Client: The target is a DUF4279 domain-containing protein from Betaproteobacteria.

Target sequence: MKQRAISESTANTTQLVFCSEDVNPDDVTRLLDLTPTQSVKVSDSAEYENGHRYISHLGIWKLELLNANVDHTIEEQIDQWIDLLSPRSEALSHLKGLGYRPYLDCKAASGSLSLCIEPELLVRLGELNISLSVWLYE

Starting nanobody, numbered sequentially: QVQLQESGGGLVQAGGSLRLSCAASGTSISKNRMGWYRQAPGKEREFVATIGVSGYTKYADSVKGRFTISRDNAKNTVYLQMNSLKPEDTAVYYCAVIPAQVNRPVYWGQGTQVTVSS

In silico complex, binder last:
């Protein structure tokens, strides 16, 4: 059984997520032209973090921001996502038309107590129809 | 072929101002993160400022409040406005393209010399 030491995260992490009963991850891959780090189709056998298996009722597409600059703040990583996703704005608009609603899942390194996001980043995320989910840990 | 041409360097007295320009060809600056870096004699090249596709800017602590990065997408040109210059700012300044998928400088200009006298 794998055990994860969540309380010792030393890096901020972000990932782009599409997750709902209606998501087909193959559509997301095809339209965005980005290879996910995780994809699960509805009715696939999937696995919880604790190793237990289940039949998924959700389509899931996740892409982690895995670059050499993992020490970047959450805000800096959001800015990097905008760099990557802005050329794909038409694809994101098409996915919106299919009812797909992405969010950035942001997890701050242990000991991070606050987050400030500059307005230009918020405007751009709104234009791309991307929500933020932020986790701050002590 | 991506080419970056810096200009606007020169000699200036401490407390003075300069504006550097970086004209790009072979790529659109509106679709790339752009940055300024500098290298003083005998030192490694160091980060000065970046501007993302969103317009979000980031600065080295040593230049915050004095330098401003900006861009003119119609002219495909990036600028660095340098105010309140100090002798410590003396360096060759380089413009760079930072592609999103690698998130590190990949294309560089030839550099422009900035010299700040006391």
């Amino acid at each position: 059984m794998k055990q994860r030491a969540i309380s010792e995260s030393t890096a901020n992490t972000t990932q782009l997520v599409f997750c709902s009963e209606d998501v087909n991850p193959d559509d997301v891959t095809r339209l965005l032209d980005l290879t996910p780090t995780q994809s699960v189709k509805v009715s696939d056998s999937a696995e919880y973090e604790n190793g237990h298996r289940y039949i998924s009722h959700l389509g899931i597409w996740k892409l982690e921001l895995l670059n050499a600059n993992v020490d970047h703040t959450i805000e800096e990583q959001i800015d990097q996502w905008i760099d990557l996703l802005s050329p794909r704005s038409e694809a994101l608009s098409h996915l919106k038309g299919l009812g797909y609603r992405p969010y950035l899942d942001c997890k701050a390194a242990s000991g991070s107590l606050s987050l400030c996001i500059e307005p230009e980043l918020l405007v751009r995320l709104g234009e791309l129809n991307i929500s933020l989910s932020v986790w701050l840990y002590e | 072929q991506v080419q970056l041409q810096e200009s606007g360097g020169g000699l200036v007295q401490a407390g003075g101002s300069l504006r550097l320009s970086c004209a790009a060809s072979g790529t659109s600056i509106s679709k790339n993160r752009m940055g300024w870096y500098r290298q003083a004699p005998g030192k490694e090249r160091e980060f000065v400022a970046t501007i993302g596709v969103s317009g979000y800017t980031k600065y080295a602590d040593s230049v915050k409040g004095r330098f401003t990065i900006s861009r003119d997408n119609a002219k495909n040109t990036v600028y660095l406005q340098m105010n309140s210059l100090k002798p410590e700012d003396t360096a060759v300044y380089y413009c760079a393209v930072i592609p999103a998928q690698v998130n590190r400088p990949v294309y560089w200009g030839q550099g422009t010399q900035v010299t700040v006298s006391s």

Consultant: Every structure and binding effect here comes from computation, not measurement.

Client: The first candidate carries G52S and N103L. The binder's Gly52, in CDR2, grazes the target's Asp79 and Asp83, while Asn103, in CDR3, hydrogen-bonds to and rests against target Gln80. True or false: predicted binding changes very little.

Consultant: False; predicted binding deteriorates sharply, with no reliable pose. Leucine cannot make the amide's hydrogen bond, which may matter here, but the substitutions cannot be judged separately.

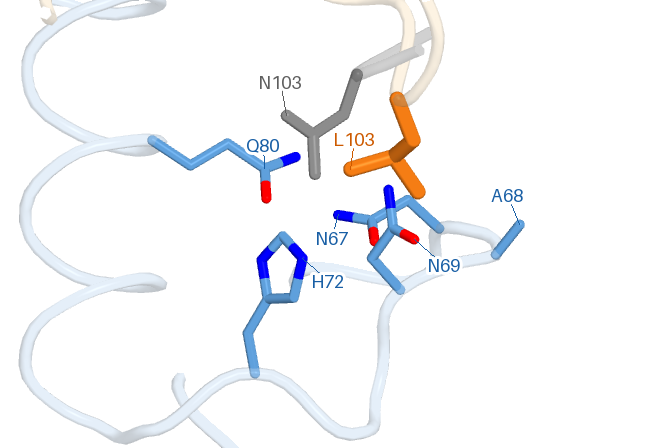
N103L overlaid on the starting pose near target Asn67, His72 and Gln80, with the old side chain gray, the new one orange and target residues blue. Each close-up shows one of several predicted models, with close polar atoms joined by dashes; the text goes by what most predictions agree on, which may be fewer bonds.

Client: Next, N103L replaces that same Gln80 partner alongside G55Y, where the CDR2 glycine just brushes target Glu120. Gain, loss or no change?

Consultant: A predicted loss, though less severe. The pose is uncertain; tyrosine may be awkward where glycine leaves the loop flexible.

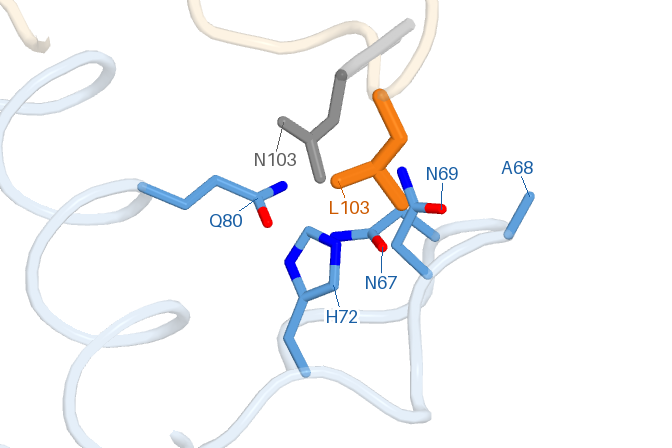
N103L overlaid on the starting pose near target His72 and Gln80.

Client: In CDR2, Ser54 hydrogen-bonds to target Asp79. Tyr56 hydrogen-bonds to target Glu75 and lies against Glu75, Asp79, Glu118 and Leu121. Do S54T and Y56E sacrifice binding strength?

Consultant: Yes, much predicted strength is sacrificed, and no convincing complex forms. Glutamate would face several acidic side chains, so repulsion is plausible.

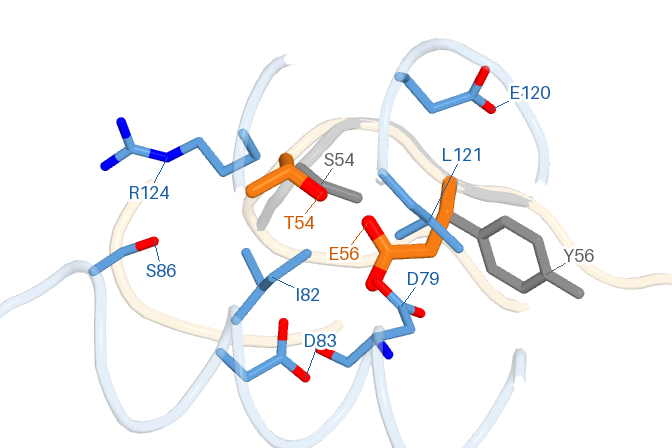
S54T and Y56E overlaid on the starting pose near target Asp79, Ile82 and Leu121.

Client: Y56R puts a positive charge in place of that ring, and N103S shortens the residue bonded to target Gln80. Do they cost us anything?

Consultant: Yes, predicted binding falls steeply, without a dependable pose. Arginine should complement the acids, so charge does not explain it; disturbing both anchors together might.

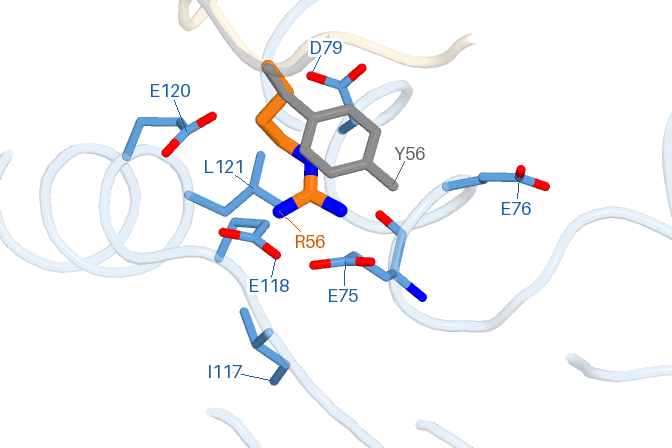
Y56R overlaid on the starting pose near target Glu75, Asp79 and Glu118.

Client: Val53 in CDR2 rests on target Asp83 and hydrogen-bonds to it through the backbone, while Gly55 skims target Glu120. Would V53Y with G55I bind any differently?

Consultant: Yes, far more weakly in the prediction, with no settled placement. The added bulk may hold the backbone away from the target's helix.

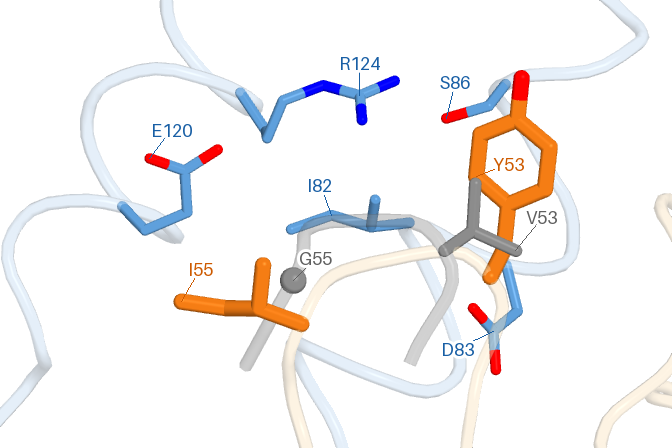
V53Y and G55I near target Asp83, Glu120 and Arg124.

Client: S54K and N103D replace the residues hydrogen-bonded to target Asp79 and Gln80, respectively. True or false: predicted binding changes very little.

Consultant: False; it deteriorates greatly, and the pose is unreliable. Lysine may be too long for its site, and aspartate brings negative charge toward an acidic surface.

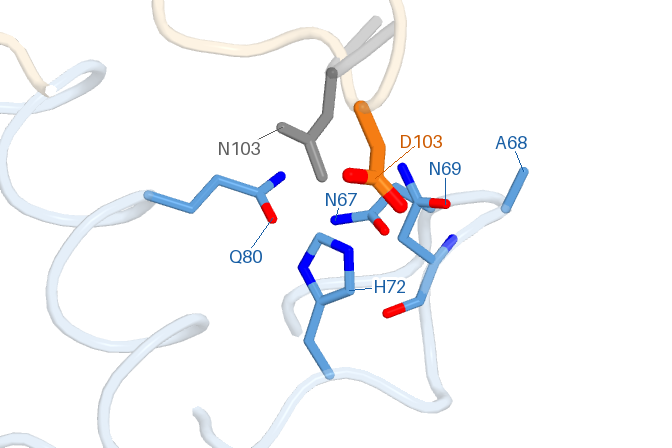
N103D overlaid on the starting pose near target Asn67, His72 and Gln80.

Client: S54L removes the hydroxyl bonded to target Asp79, and A100E changes a CDR3 alanine nestled against target Asp83 and Leu84. Gain, loss or no change?

Consultant: A large predicted loss, with no trustworthy complex. Leucine may crowd its site, while glutamate probably suits neither an acidic neighbour nor a hydrophobic one.

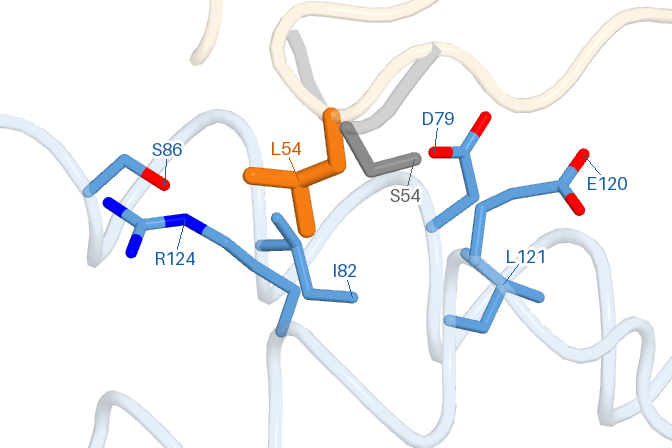
S54L overlaid on the starting pose near target Asp79, Ile82 and Arg124.

Client: S54A also drops the hydroxyl that meets target Asp79. It comes with P99D, at a CDR3 proline with no lasting target contact. Does this sacrifice strength?

Consultant: No, predicted strength improves, and this becomes the parent sequence. Ala54 settles against target Ile82 and Arg124, suggesting that a small nonpolar group fits there. Asp99 makes no consistent contact, but could influence loop shape, so the credit is unresolved. The binder's Asn103 also loses its hydrogen bond to target Gln80.

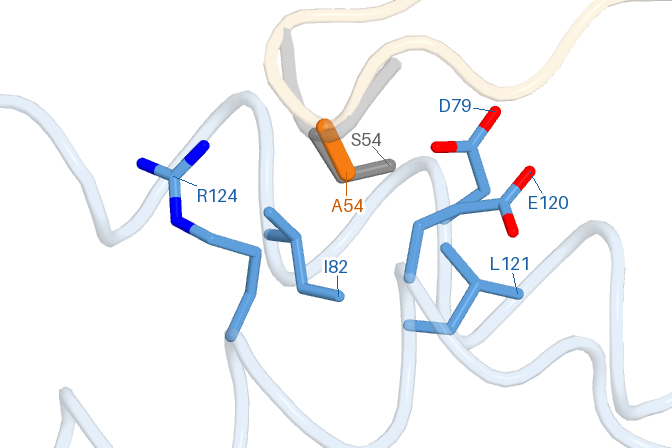
S54A near target Asp79, Ile82 and Arg124.

Client: Arg33, in CDR1, forms salt bridges with target Asp79 and Asp83 and leans on Asp83. Gly55 lightly touches target Glu120. Do R33S and G55V cost us anything?

Consultant: Yes, much of the predicted binding is lost, along with any clear pose. Serine cannot replace the salt bridges, and branched valine may strain CDR2.

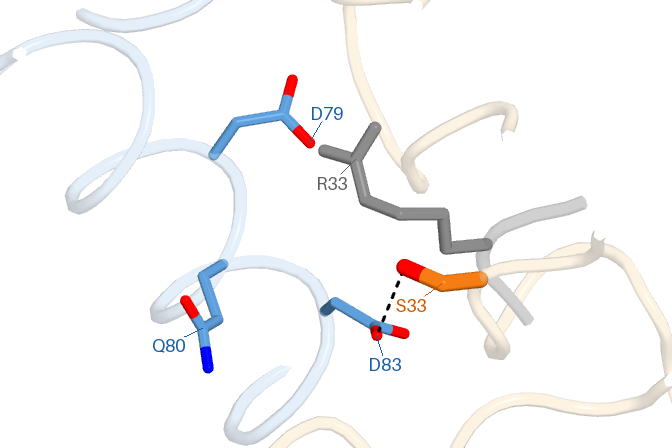
R33S near target Asp79, Gln80 and Asp83.

Client: R33E reverses the charge facing target Asp79 and Asp83, while G52R puts arginine where glycine grazes those aspartates. Would this bind differently from the parent sequence?

Consultant: Yes, it is predicted to bind much more weakly, with no firm placement. Glutamate probably repels the aspartates, and arginine may lack room at position 52.

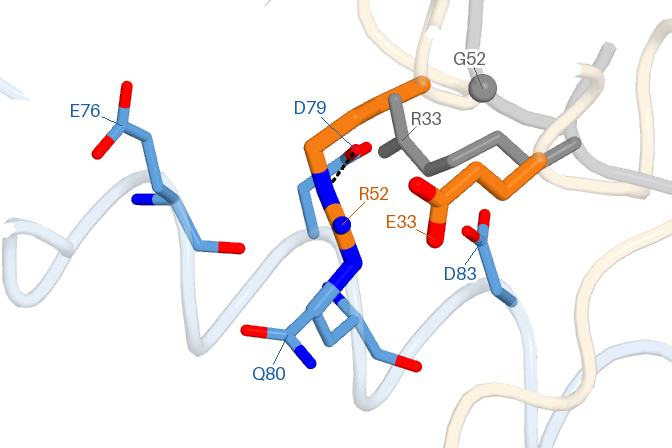
R33E and G52R near target Asp79 and Asp83.

Client: Val53 now sits on target Asp83, with backbone hydrogen bonds to Asp83 and Arg124. Ala54 touches target Ile82 and Arg124. True or false: V53F with A54Q changes predicted binding very little.

Consultant: False; it deteriorates markedly, leaving the pose in doubt. Both side chains grow, which fits the idea that this stretch needs to lie close to the target.

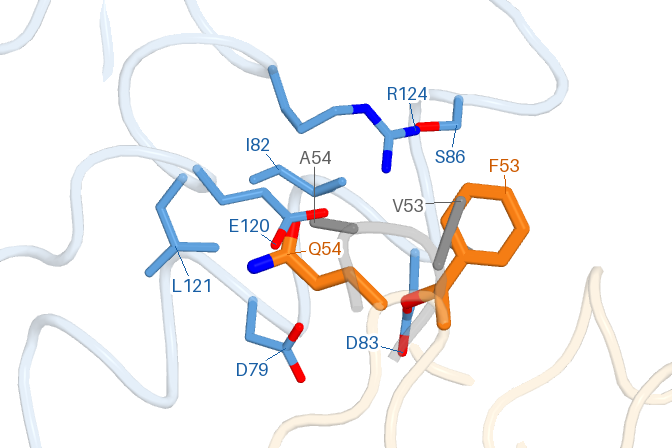
V53F and A54Q near target Ile82, Asp83 and Arg124.

Client: R33M replaces the arginine paired with target Asp79 and Asp83, and G52N enlarges the glycine beside them. Gain, loss or no change?

Consultant: A heavy predicted loss, without a credible pose. Methionine keeps much of the length but none of the charge, so the missing salt bridges are a likely cause, though asparagine may contribute.

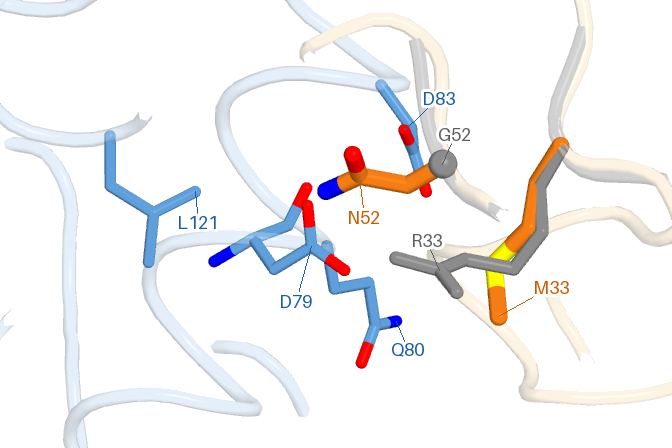
R33M and G52N overlaid on the parent pose near target Asp79 and Asp83.

Client: G55D changes the glycine skimming target Glu120, and Y56R replaces the tyrosine against target Glu75, Asp79, Glu118 and Leu121. Is strength sacrificed?

Consultant: No, predicted strength is preserved, but with no clear gain the parent sequence stays. Arg56 forms salt bridges with target Glu75 and Asp79 and still meets Leu121, while Asp55 only brushes target Arg124. The binder's Lys31 and Val53 pick up target Ser86 and Ile82, respectively. However, its Lys58 loses a salt bridge to target Glu76, and its Ala54 leaves target Arg124, so gains and losses may cancel.

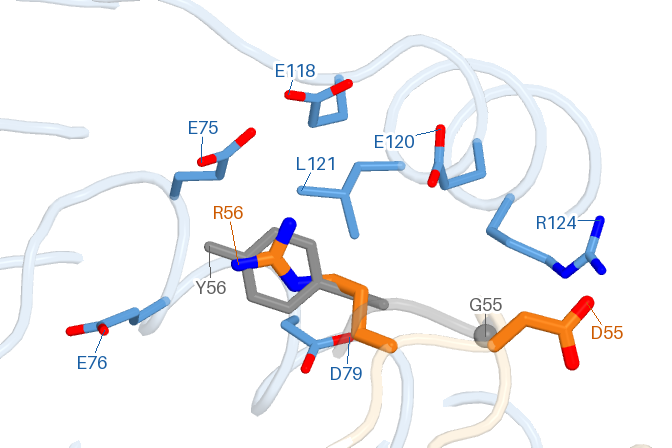
G55D and Y56R near target Glu75, Asp79 and Arg124.

Client: R33G removes the side chain bridging target Asp79 and Asp83, and Y56E replaces the ring lying across Asp79 and Leu121. Do they cost us anything?

Consultant: Yes, predicted binding drops severely, and no dependable pose emerges. Removing a positive charge and adding a negative one probably both work against this acidic patch.

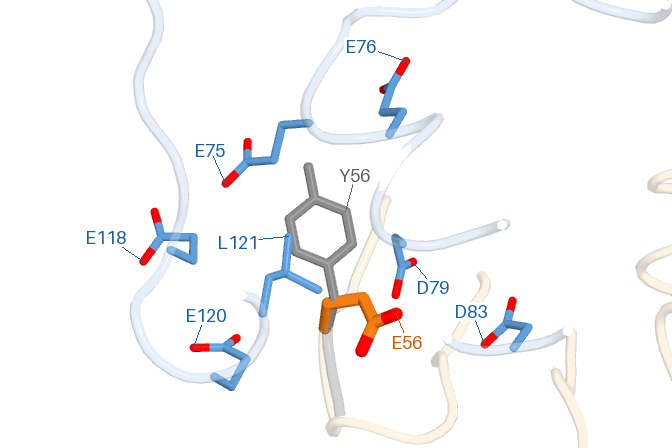
Y56E overlaid on the parent pose near target Glu75, Asp79 and Glu118.

Client: A54F enlarges the alanine against target Ile82 and Arg124, and Y56F removes the hydroxyl bonded to target Glu75. Would they bind any differently?

Consultant: Yes, far more weakly by prediction, with an uncertain pose. I suspect crowding at position 54, since every candidate with something larger than serine there has fared badly.

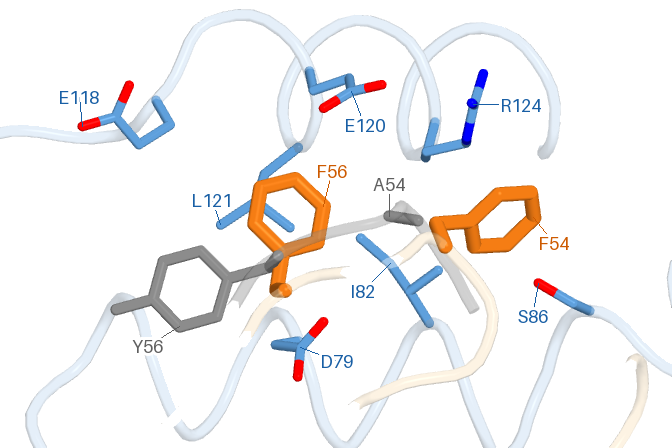
A54F and Y56F near target Ile82, Leu121 and Arg124.

Client: Now G52S and N103L return, on the parent sequence containing Ala54 and Asp99. Gly52 grazes target Asp79 and Asp83, and Asn103 rests on target Gln80. True or false: predicted binding changes very little.

Consultant: False; it improves, making this the parent sequence. Ser52 hydrogen-bonds to target Asp79, and Leu103 lies against target Gln80. The binder's Lys31 gains target Ser86 and Ser89, and its Val53 gains target Ile82, while its Ala54 and Tyr56 lose packing on target Arg124 and Glu75, respectively.

The same pair does badly on the starting sequence, so context matters. Perhaps Ser52 supplies the bond that Ser54 once made, and leucine costs less because Asn103 has already lost its hydrogen bond.

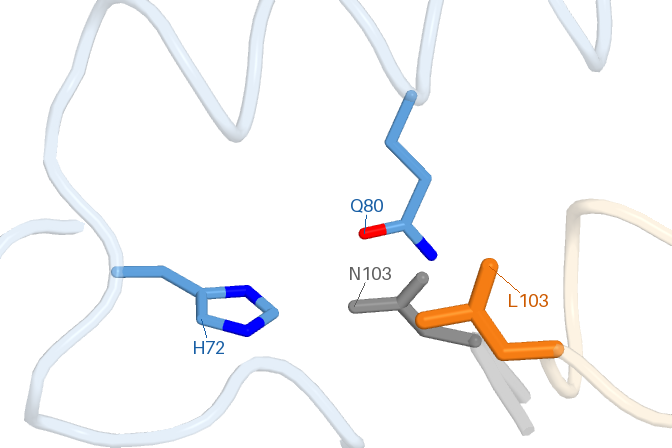
N103L near target His72 and Gln80.

Client: In CDR1, Lys31 touches target Ser86 and Pro87 and hydrogen-bonds to Ser89, while Arg33 pairs with target Asp79 and Asp83. Gain, loss or no change from K31N with R33N?

Consultant: A large predicted loss, with no secure pose. Short, neutral asparagine cannot reproduce the salt bridges, which probably matters, although Lys31 changes too.

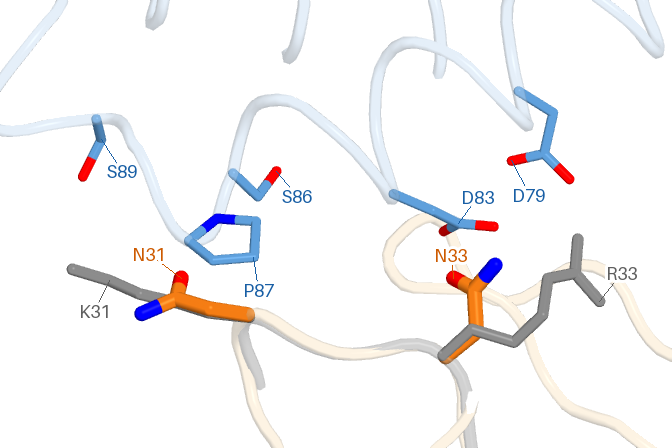
K31N and R33N overlaid on the parent pose near target Asp79, Asp83 and Ser86.

Client: Tyr56 now lies against target Asp79, Glu118 and Leu121, and Val102, in CDR3, has no persistent target contact. Do Y56I and V102T sacrifice strength?

Consultant: No, predicted strength improves, and both are carried forward. Ile56 keeps those contacts, so an aromatic ring seems unnecessary. Thr102 makes a backbone hydrogen bond to target Asn67, in a loop. The binder's Gln101 gains a backbone hydrogen bond to target Gln80, and its Lys58 settles against target Glu76. Meanwhile its Lys31 lets go of target Ser86 and Ser89, and its Val53 of Ser86. CDR3 may sit better, but neither substitution is tested alone.

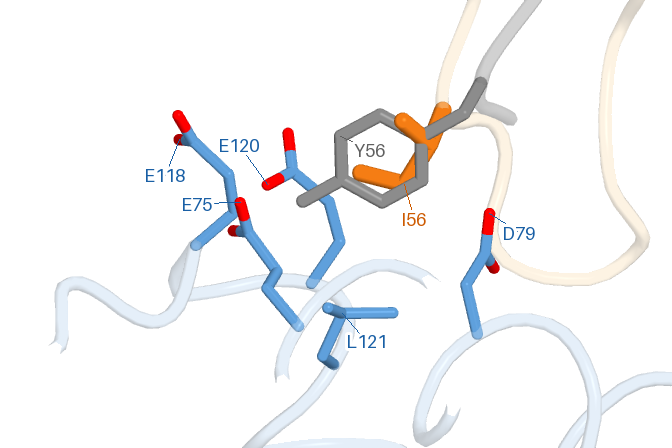
Y56I near target Asp79, Glu118 and Leu121.

Client: Which design is best overall?

Consultant: That last candidate, combining G52S, S54A, Y56I, P99D, V102T and N103L. It is predicted to bind far better than the start, with a confidently modelled interface.

Final sequence: QVQLQESGGGLVQAGGSLRLSCAASGTSISKNRMGWYRQAPGKEREFVATISVAGITKYADSVKGRFTISRDNAKNTVYLQMNSLKPEDTAVYYCAVIDAQTLRPVYWGQGTQVTVSS

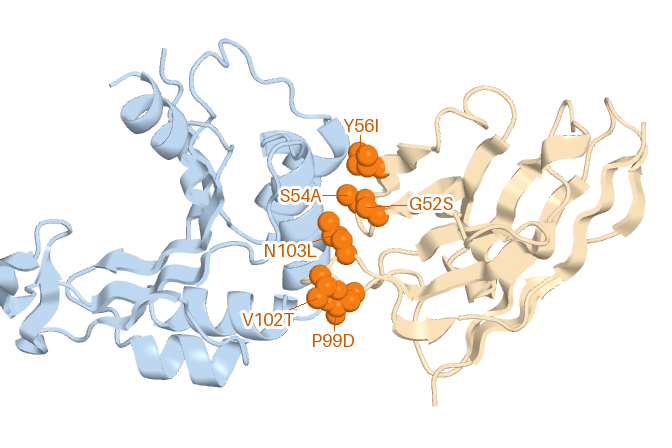
The whole final complex, target pale blue and binder pale orange, with side chains that differ from the start as orange spheres.

Client: What does this target want from a binder?

Consultant: The predictions favor positive charge facing its acidic helix: the binder's Arg33 against target Asp79 and Asp83, and its Lys58 against target Glu76. Every candidate lacking Arg33 does much worse, although each carries another substitution.

In CDR2 they favor compact residues: Ser52 to hydrogen-bond with target Asp79, Val53 with its backbone bonded to target Asp83 and Arg124, then Ala54 and Gly55. Position 56 suits a side chain that reaches target Leu121, with isoleucine in the best design and arginine tolerated in one context.

In CDR3, they favor Ala100, Gln101 and Leu103 covering the target's Gln80 and Leu84 between them, with backbone hydrogen bonds to Gln80 and, from Thr102, to target Asn67.

They disfavor bulk at binder positions 52 to 55 and acidic residues at 33, 56, 100 or 103. All of this rests on paired substitutions, and a pair that hurts predicted binding on one parent sequence can help on another.